Side-chain choices in a minibinder against a peptidase MA-like protein

The target is a peptidase MA-like domain-containing protein from Thermotogales, and the sequence used here may be one domain of it. Its binding site spans strands, nearby loops and one side of a helix, mixing nonpolar side chains with polar and charged ones.

Target sequence: MGVRILNDLPEIAVHNIQEFLLETGLTLPPTPVVIYEAESLDEFHRLTGKPYSIGGVYSDFQIVIQPVQILKRKGVFIQVLTHELLHWILYGLEEKYQEPLISWWLGLRKDESFTHYLDLNYNGDLALFVRLHWKDQRIPPR

Starting minibinder, 67 residues: SNSPRRRRVTERALRLFLRIIRSALESNDSDAEVRRKVEAFLRAVRAVPEDARAVRRIVERLLRARR

In silico complex, binder last:
């Protein structure tokens, strides 16, 4: 029962992050993130308070995920890791938009309601949307 | 660009971190492993020196109490 620091990112997760940065016009945050792997589901729940259906959380430049082998067995390791890293990337975005944006992007943009909203209000420009909803204008996304 | 700015450690960040440290202590992480987690945290949150010293002091107290 414990926690490990995850030091290496899978190449697929790195590629996902790079694609997201390109599409949003963002750069990596100036503050790094630490990723902790809980050694058991019970430890994950104790650390995060989240139900077992939640594979990971991001808070304040810290990520906690369920055991990697469990996430791999479920077939969701890359998806969970990428999801939490995107919260880190979006550290300055208004919080109400983070989960909708991440879910839409990871869902291959299949949620047509968000796509339609983006088209109508921002001419489909994701980078513009992100910039206009960034909480600290002194630290631009790119 | 300028040097990365240091920040105050938030209560929320500290609470999660201290849960992580307590878990490491309960799993019998060595002192070195616990200290590595402390430094990873302080680097990630870019703690101001005052807060970094306070966090280190808390954890060193916990390590001593485990003895």
């Amino acid at each position: 029962m414990g926690v490990r620091i995850l030091n290496d990112l899978p190449e697929i997760a790195v590629h996902n992050i790079q694609e997201f940065l390109l599409e949003t016009g963002l750069t990596l945050p100036p503050t790094p993130v630490v990723i902790y792997e809980a050694e058991s589901l019970d430890e994950f729940h104790r650390l995060t308070g989240k139900p077992y259906s939640i594979g990971g959380v991001y808070s304040d430049f810290q990520i906690v995920i369920q055991p990697v082998q469990i996430l791999k067995r479920k077939g969701v390791f890359i998806q969970v890791l990428t999801h939490e890293l995107l919260h880190w990337i979006l550290y300055g975005l208004e919080e109400k938009y983070q989960e909708p944006l991440i879910s839409w992007w990871l869902g291959l943009r299949k949620d047509e309601s968000f796509t339609h909203y983006l088209d109508l209000n921002y001419n489909g420009d994701l980078a513009l949307f992100v910039r206009l909803h960034w909480k600290d204008q002194r630290i631009p996304p790119r | 660009s300028n040097s990365p700015r240091r920040r105050r450690v938030t209560e929320r960040a500290l609470r999660l971190f201290l849960r992580i440290i307590r878990s490491a202590l309960e799993s019998n992480d060595s002192d070195a492993e616990v200290r590595r987690k402390v430094e990873a945290f302080l680097r990630a949150v870019r703690a101001v020196p005052e807060d970094a010293r306070a966090v280190r002091r808390i954890v060193e107290r916990l390590l001593r109490a485990r003895r």

The site includes target V34, Y36, Q62 and V64 on strands, target E43 and L47 on the helix, and target M1 to I5, P30 to V33, D60 and F61 in loops. From here on, residues belong to the binder unless marked as the target's.

Each round mutates the parent sequence, the best design so far, and is compared with it. All structures and effects on binding are computed rather than measured, reflecting how a structure prediction model judges the interface.

Round 1. What does the loop mutation D29Q do?

Result: Predicted binding is stronger, and D29Q enters the parent sequence. D29 only grazes target V3, whereas Q29 hydrogen-bonds to its backbone, probably helped by a longer side chain that can donate as well as accept hydrogen bonds. Packing against target V34 also shifts from A44 to A40.

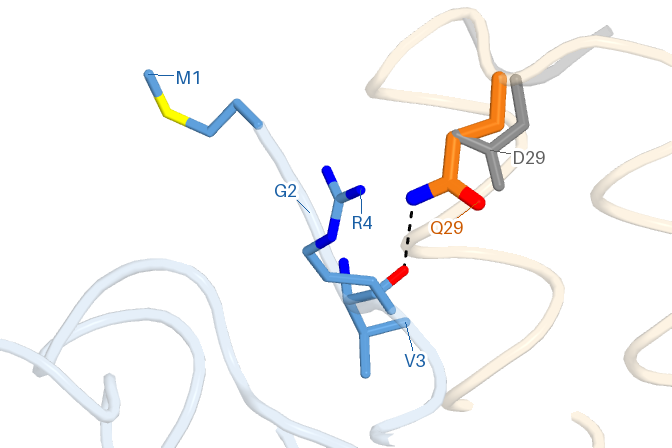
D29Q beside target M1, G2, V3 and R4, with the old side chain gray, the new one orange and target residues blue. Here and below, any dashes link polar atoms that lie close in one sampled model; only those that persist from model to model count as bonds in the text.

Round 2. How does reversing a charge in helix 2 with R43E affect the design?

Result: Computed binding goes up, so R43E is kept. Both arginine and glutamate rest against target P32, and the contacts do not explain the improvement.

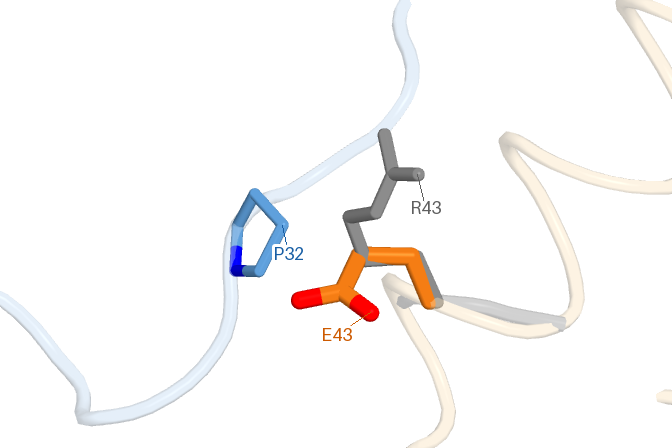
R43E next to target P32.

Round 3. What happens when P4S in a loop, L16F in helix 1 and E43R in helix 2 are combined?

Result: The set is computed to be highly unfavorable and is dropped. In the parent sequence, P4 lies against target P30 and T31, L16 against target Q62 and V64, and E43 against target P32. The variant cannot be placed reliably on the target. E43R undoes the previous gain, and the larger phenylalanine may crowd the strand, but their shares of the loss, and that of P4S, are unknown.

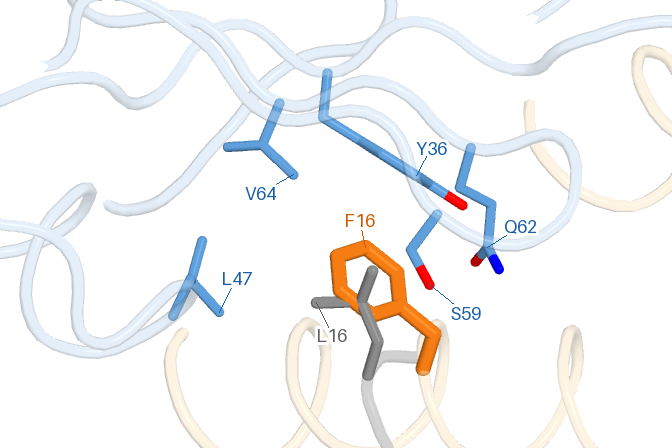
L16F among target Y36, L47, S59, Q62 and V64.

Round 4. What is the effect of an aromatic ring in a loop, R5Y?

Result: Predicted affinity is lower, and R5 stays. Neither side chain holds a steady contact with the target. N2 replaces P4 against target P30, which suggests that the mutation acts indirectly by rearranging the binder's N-terminal loop.

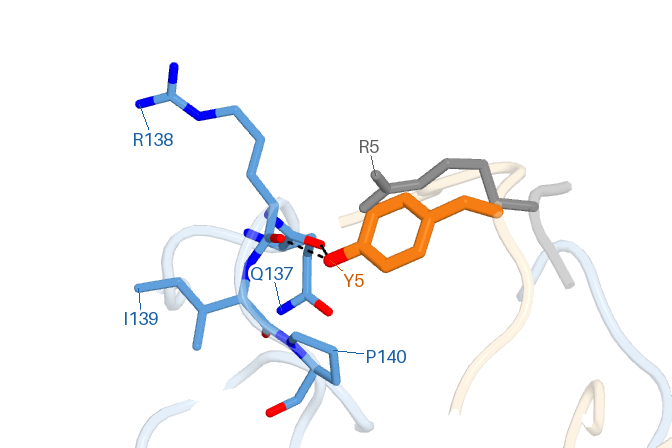
R5Y with target Q137, R138, I139 and P140.

Round 5. How do the helix 1 mutations R12K, R19M and A24V fare together?

Result: They bring a large predicted loss, and none is kept. Beforehand, R12 forms a salt bridge with target D60, R19 packs against target L47 and hydrogen-bonds to its backbone, and A24 brushes target V3. Afterward, no dependable bound arrangement emerges. Lysine has less reach than arginine, methionine lacks its hydrogen-bond donors, and valine is bulkier than alanine, so any of them could contribute.

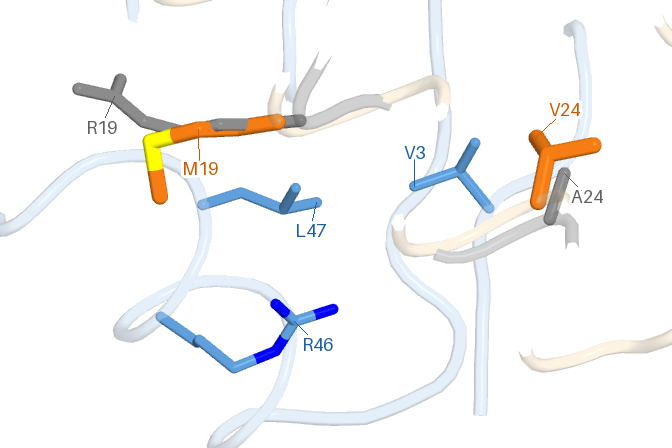
R19M and A24V with target V3, R46 and L47.

Round 6. What follows from the loop mutation T10H?

Result: Computed binding drops sharply, so T10 remains. Threonine makes only glancing contact with target D60, yet the histidine variant has no trustworthy position on the target. The ring may be too large here, or the loop's shape may depend on threonine.

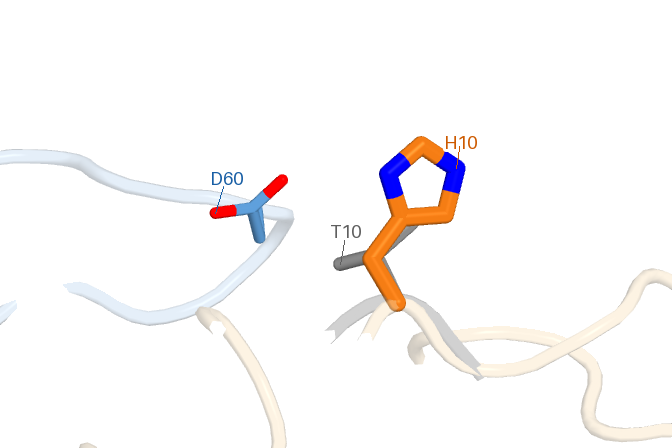
T10H near target D60, with the variant laid onto the earlier design's pose.

Round 7. What does swapping a charged side chain for a nonpolar one, K37L, do in helix 2?

Result: Predicted binding is essentially unchanged, and the parent sequence keeps K37. Lysine hydrogen-bonds to the backbone of target V3 and lies along target V3 and I5. Leucine gives up that bond and settles against target I5 and Y36, while A44 regains target V34. The new packing plausibly offsets what is lost.

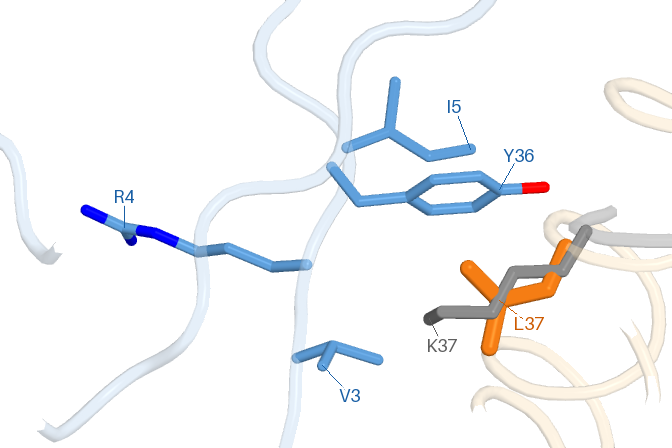
K37L beside target V3, R4, I5 and Y36.

Round 8. How does helix 1 respond to A13L?

Result: Predicted affinity is far lower, and the mutation is discarded. A13 sits against target D60 and makes a backbone hydrogen bond with target Q62. With leucine, the binder's placement becomes uncertain. A backbone bond requires close approach, which probably leaves little room for a large side chain.

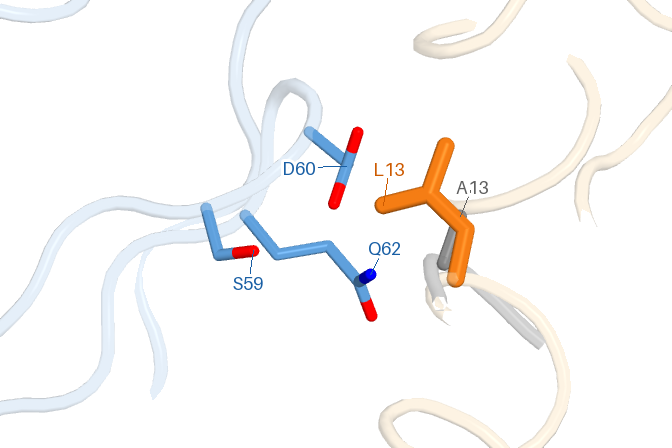
A13L overlaid on the earlier design's pose, with target S59, D60 and Q62.

Round 9. What does R19N in helix 1 do?

Result: Predicted binding is much weaker, so R19 is retained. Arginine both leans on target L47 and hydrogen-bonds to its backbone, while the variant yields no reliable complex. Asparagine can also donate hydrogen bonds but is likely too short to span this gap.

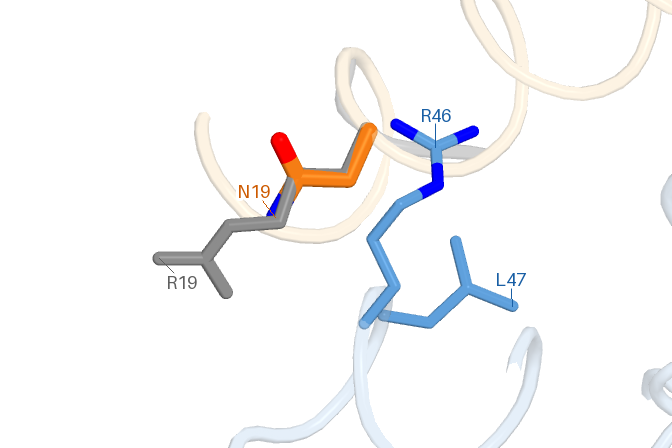
R19N beside target R46 and L47.

Round 10. What comes of a longer nonpolar side chain in helix 2, A44M?

Result: The mutation is computed to be strongly unfavorable and is left behind. A44 lightly touches target T31, P32, V34 and F61, and the methionine variant cannot be positioned with confidence. Those light contacts may outline a space too shallow for methionine.

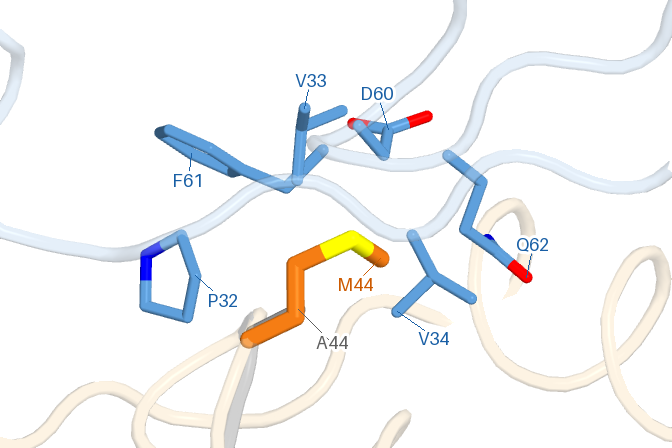
A44M laid onto the earlier design's pose, near target P32, V34, F61 and Q62.

Round 11. How does the helix 1 mutation R12S compare with the parent sequence?

Result: Computed binding goes down steeply, and R12 stays. Its salt bridge with target D60 becomes a hydrogen bond from serine, and T10 also bonds to that aspartate. Neutral hydrogen bonds appear to be a poor substitute for a long, positively charged partner.

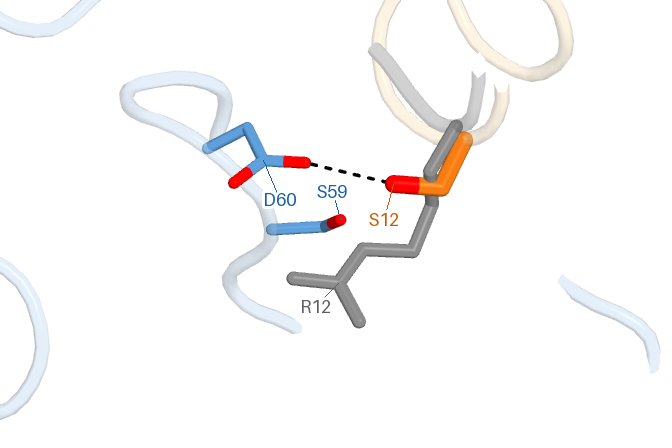
R12S with target S59 and D60.

Round 12. What happens when R46G removes a loop side chain?

Result: There is a large predicted gain, and R46G joins the parent sequence. R46 presses against target T31, which glycine scarcely reaches. Meanwhile, R7 gains a hydrogen bond to target T31 and I20 gains packing with target L47. Less bulk or more backbone freedom may let the binder seat itself better.

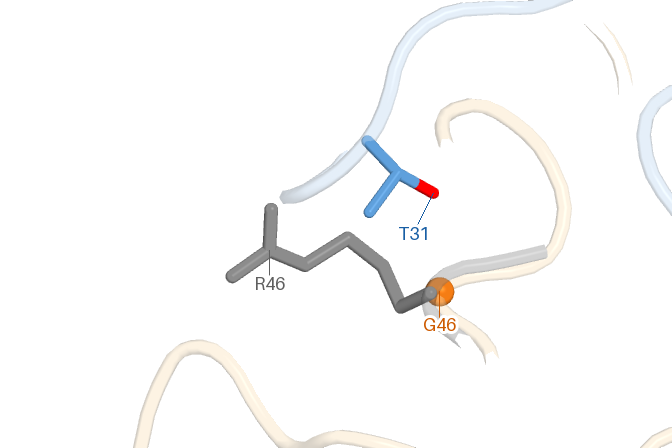
R46G next to target T31.

Round 13. What does adding a hydroxyl group in helix 1 with A13S do?

Result: Predicted binding is far weaker, so A13 remains. Serine preserves both the packing against target D60 and the backbone hydrogen bond with target Q62. Elsewhere, T10 gains a hydrogen bond to target D60, but I20 loses its packing with target L47, and K37 with target V3. Together with A13L, this suggests that even a little extra bulk here disturbs the wider fit.

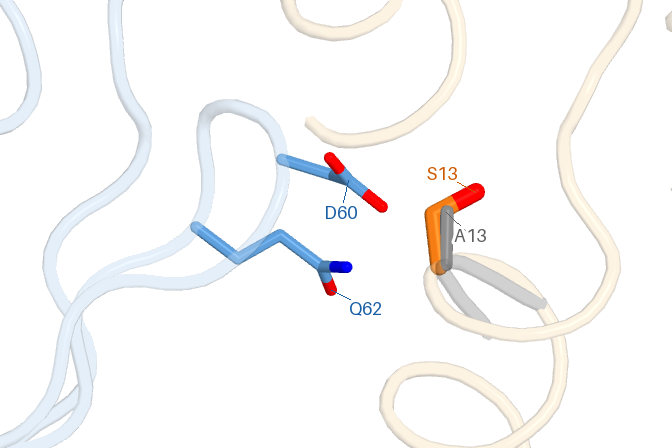
A13S beside target D60 and Q62.

Round 14. How does the design fare with F17I in helix 1 plus A40S and F41Y in helix 2?

Result: Predicted affinity is much lower, and the parent sequence stands. Originally, F17 skims target Y36 and Q62, A40 skims target I5 and V34, and F41 rests on target Q62. The variant has no convincing bound model. New hydroxyls in nonpolar surroundings or altered packing between the helices could be responsible, but no mutation is tested alone.

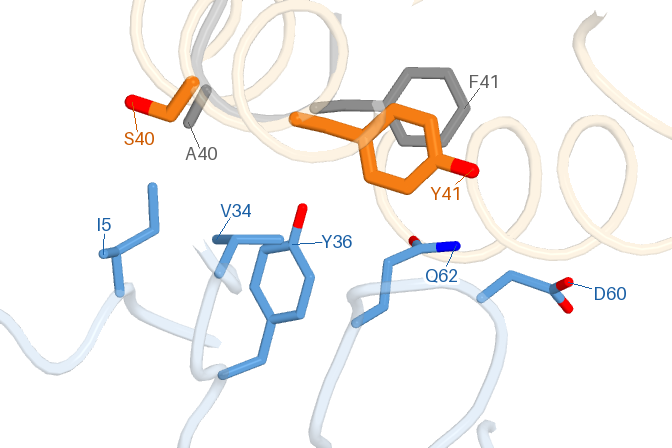
F41Y and A40S overlaid on the earlier design's pose, with target I5, V34, Y36, D60 and Q62.

Round 15. What is the combined effect of R5Y and N28G in loops and E11P in helix 1?

Result: The combination is computed to be favorable, and all three are carried forward. Unlike R5, Y5 packs against target P30, a pairing that suits an aromatic ring and proline. Positions 11 and 28 have no lasting target contact before or after. Q29 adds a hydrogen bond to the backbone of target M1 and K37 meets target Y36, while R7 loses its bond to target T31.

R5Y alone is a predicted loss in round 4, on a different parent sequence, so tyrosine cannot simply take the credit. Proline at the start of the helix and glycine in the loop may help by shaping the backbone.

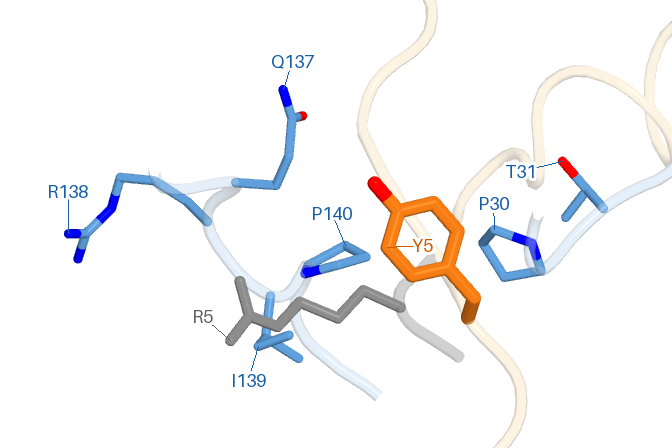
R5Y with target P30, T31 and Q137 through P140.

Round 16. What do L16H and S23T in helix 1 do alongside F41L in helix 2?

Result: Computed binding falls a long way, and the set is rejected. In the parent sequence, L16 lies over target Q62 and V64, S23 hydrogen-bonds to target E43, and F41 abuts target Q62. Where the variant sits is unclear. A polar histidine and a smaller leucine may cover the strand poorly, and branched threonine may strain the helix, though these effects cannot be separated.

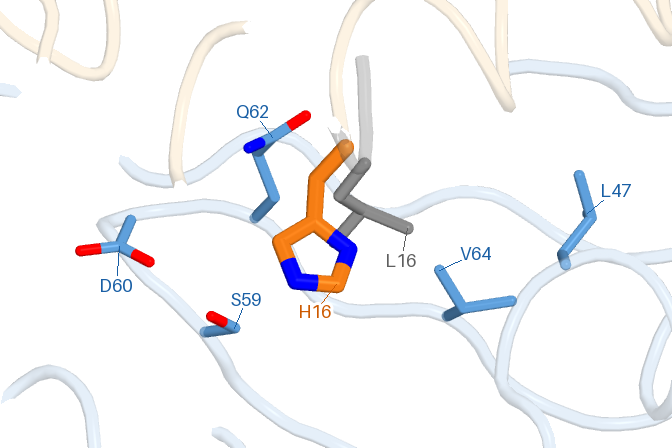
L16H laid onto the earlier design's pose, among target L47, S59, D60, Q62 and V64.

The best design overall comes from round 15 and carries R5Y, E11P, N28G, D29Q, R43E and R46G. Its interface is modelled with confidence, and its predicted binding is far stronger than that of the starting design.

Final sequence: SNSPYRRRVTPRALRLFLRIIRSALESGQSDAEVRRKVEAFLEAVGAVPEDARAVRRIVERLLRARR

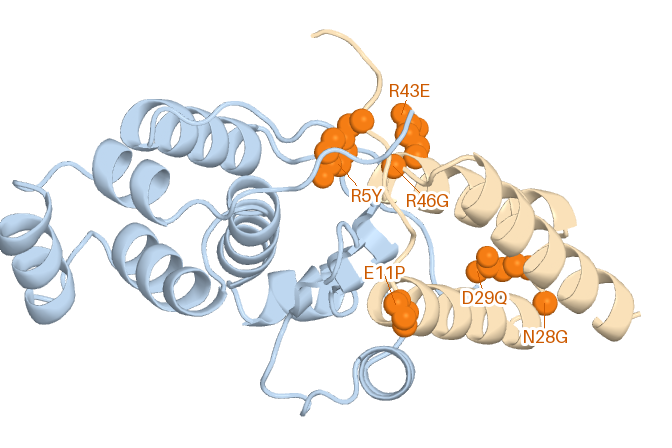
The final complex, with the target pale blue, the binder pale orange and side chains that differ from the start as orange spheres.

Against this target, the predictions favor a helix 1 with arginine at position 12 to pair with target D60, alanine at 13 for a close approach to target Q62, and arginine at 19 to reach the backbone of target L47. Around them, nonpolar L16 and F41 cover target Q62, I20 meets target V3, Y36 and L47, and S23 bonds to target E43. Support for those four comes from modelled contacts and, except for I20, from mutations made in groups.

The predictions also favor glutamine at 29 to bond with the target's N-terminal backbone, glutamate over arginine at 43, and glycine over arginine at 46. Position 37 accepts lysine or leucine against target I5, while tyrosine at 5 is favored only in the design that also has P11 and G28. The changes to avoid, by these predictions, are trading arginine at 12 or 19 for a short neutral side chain, enlarging alanine at 13 or 44, and putting histidine at 10.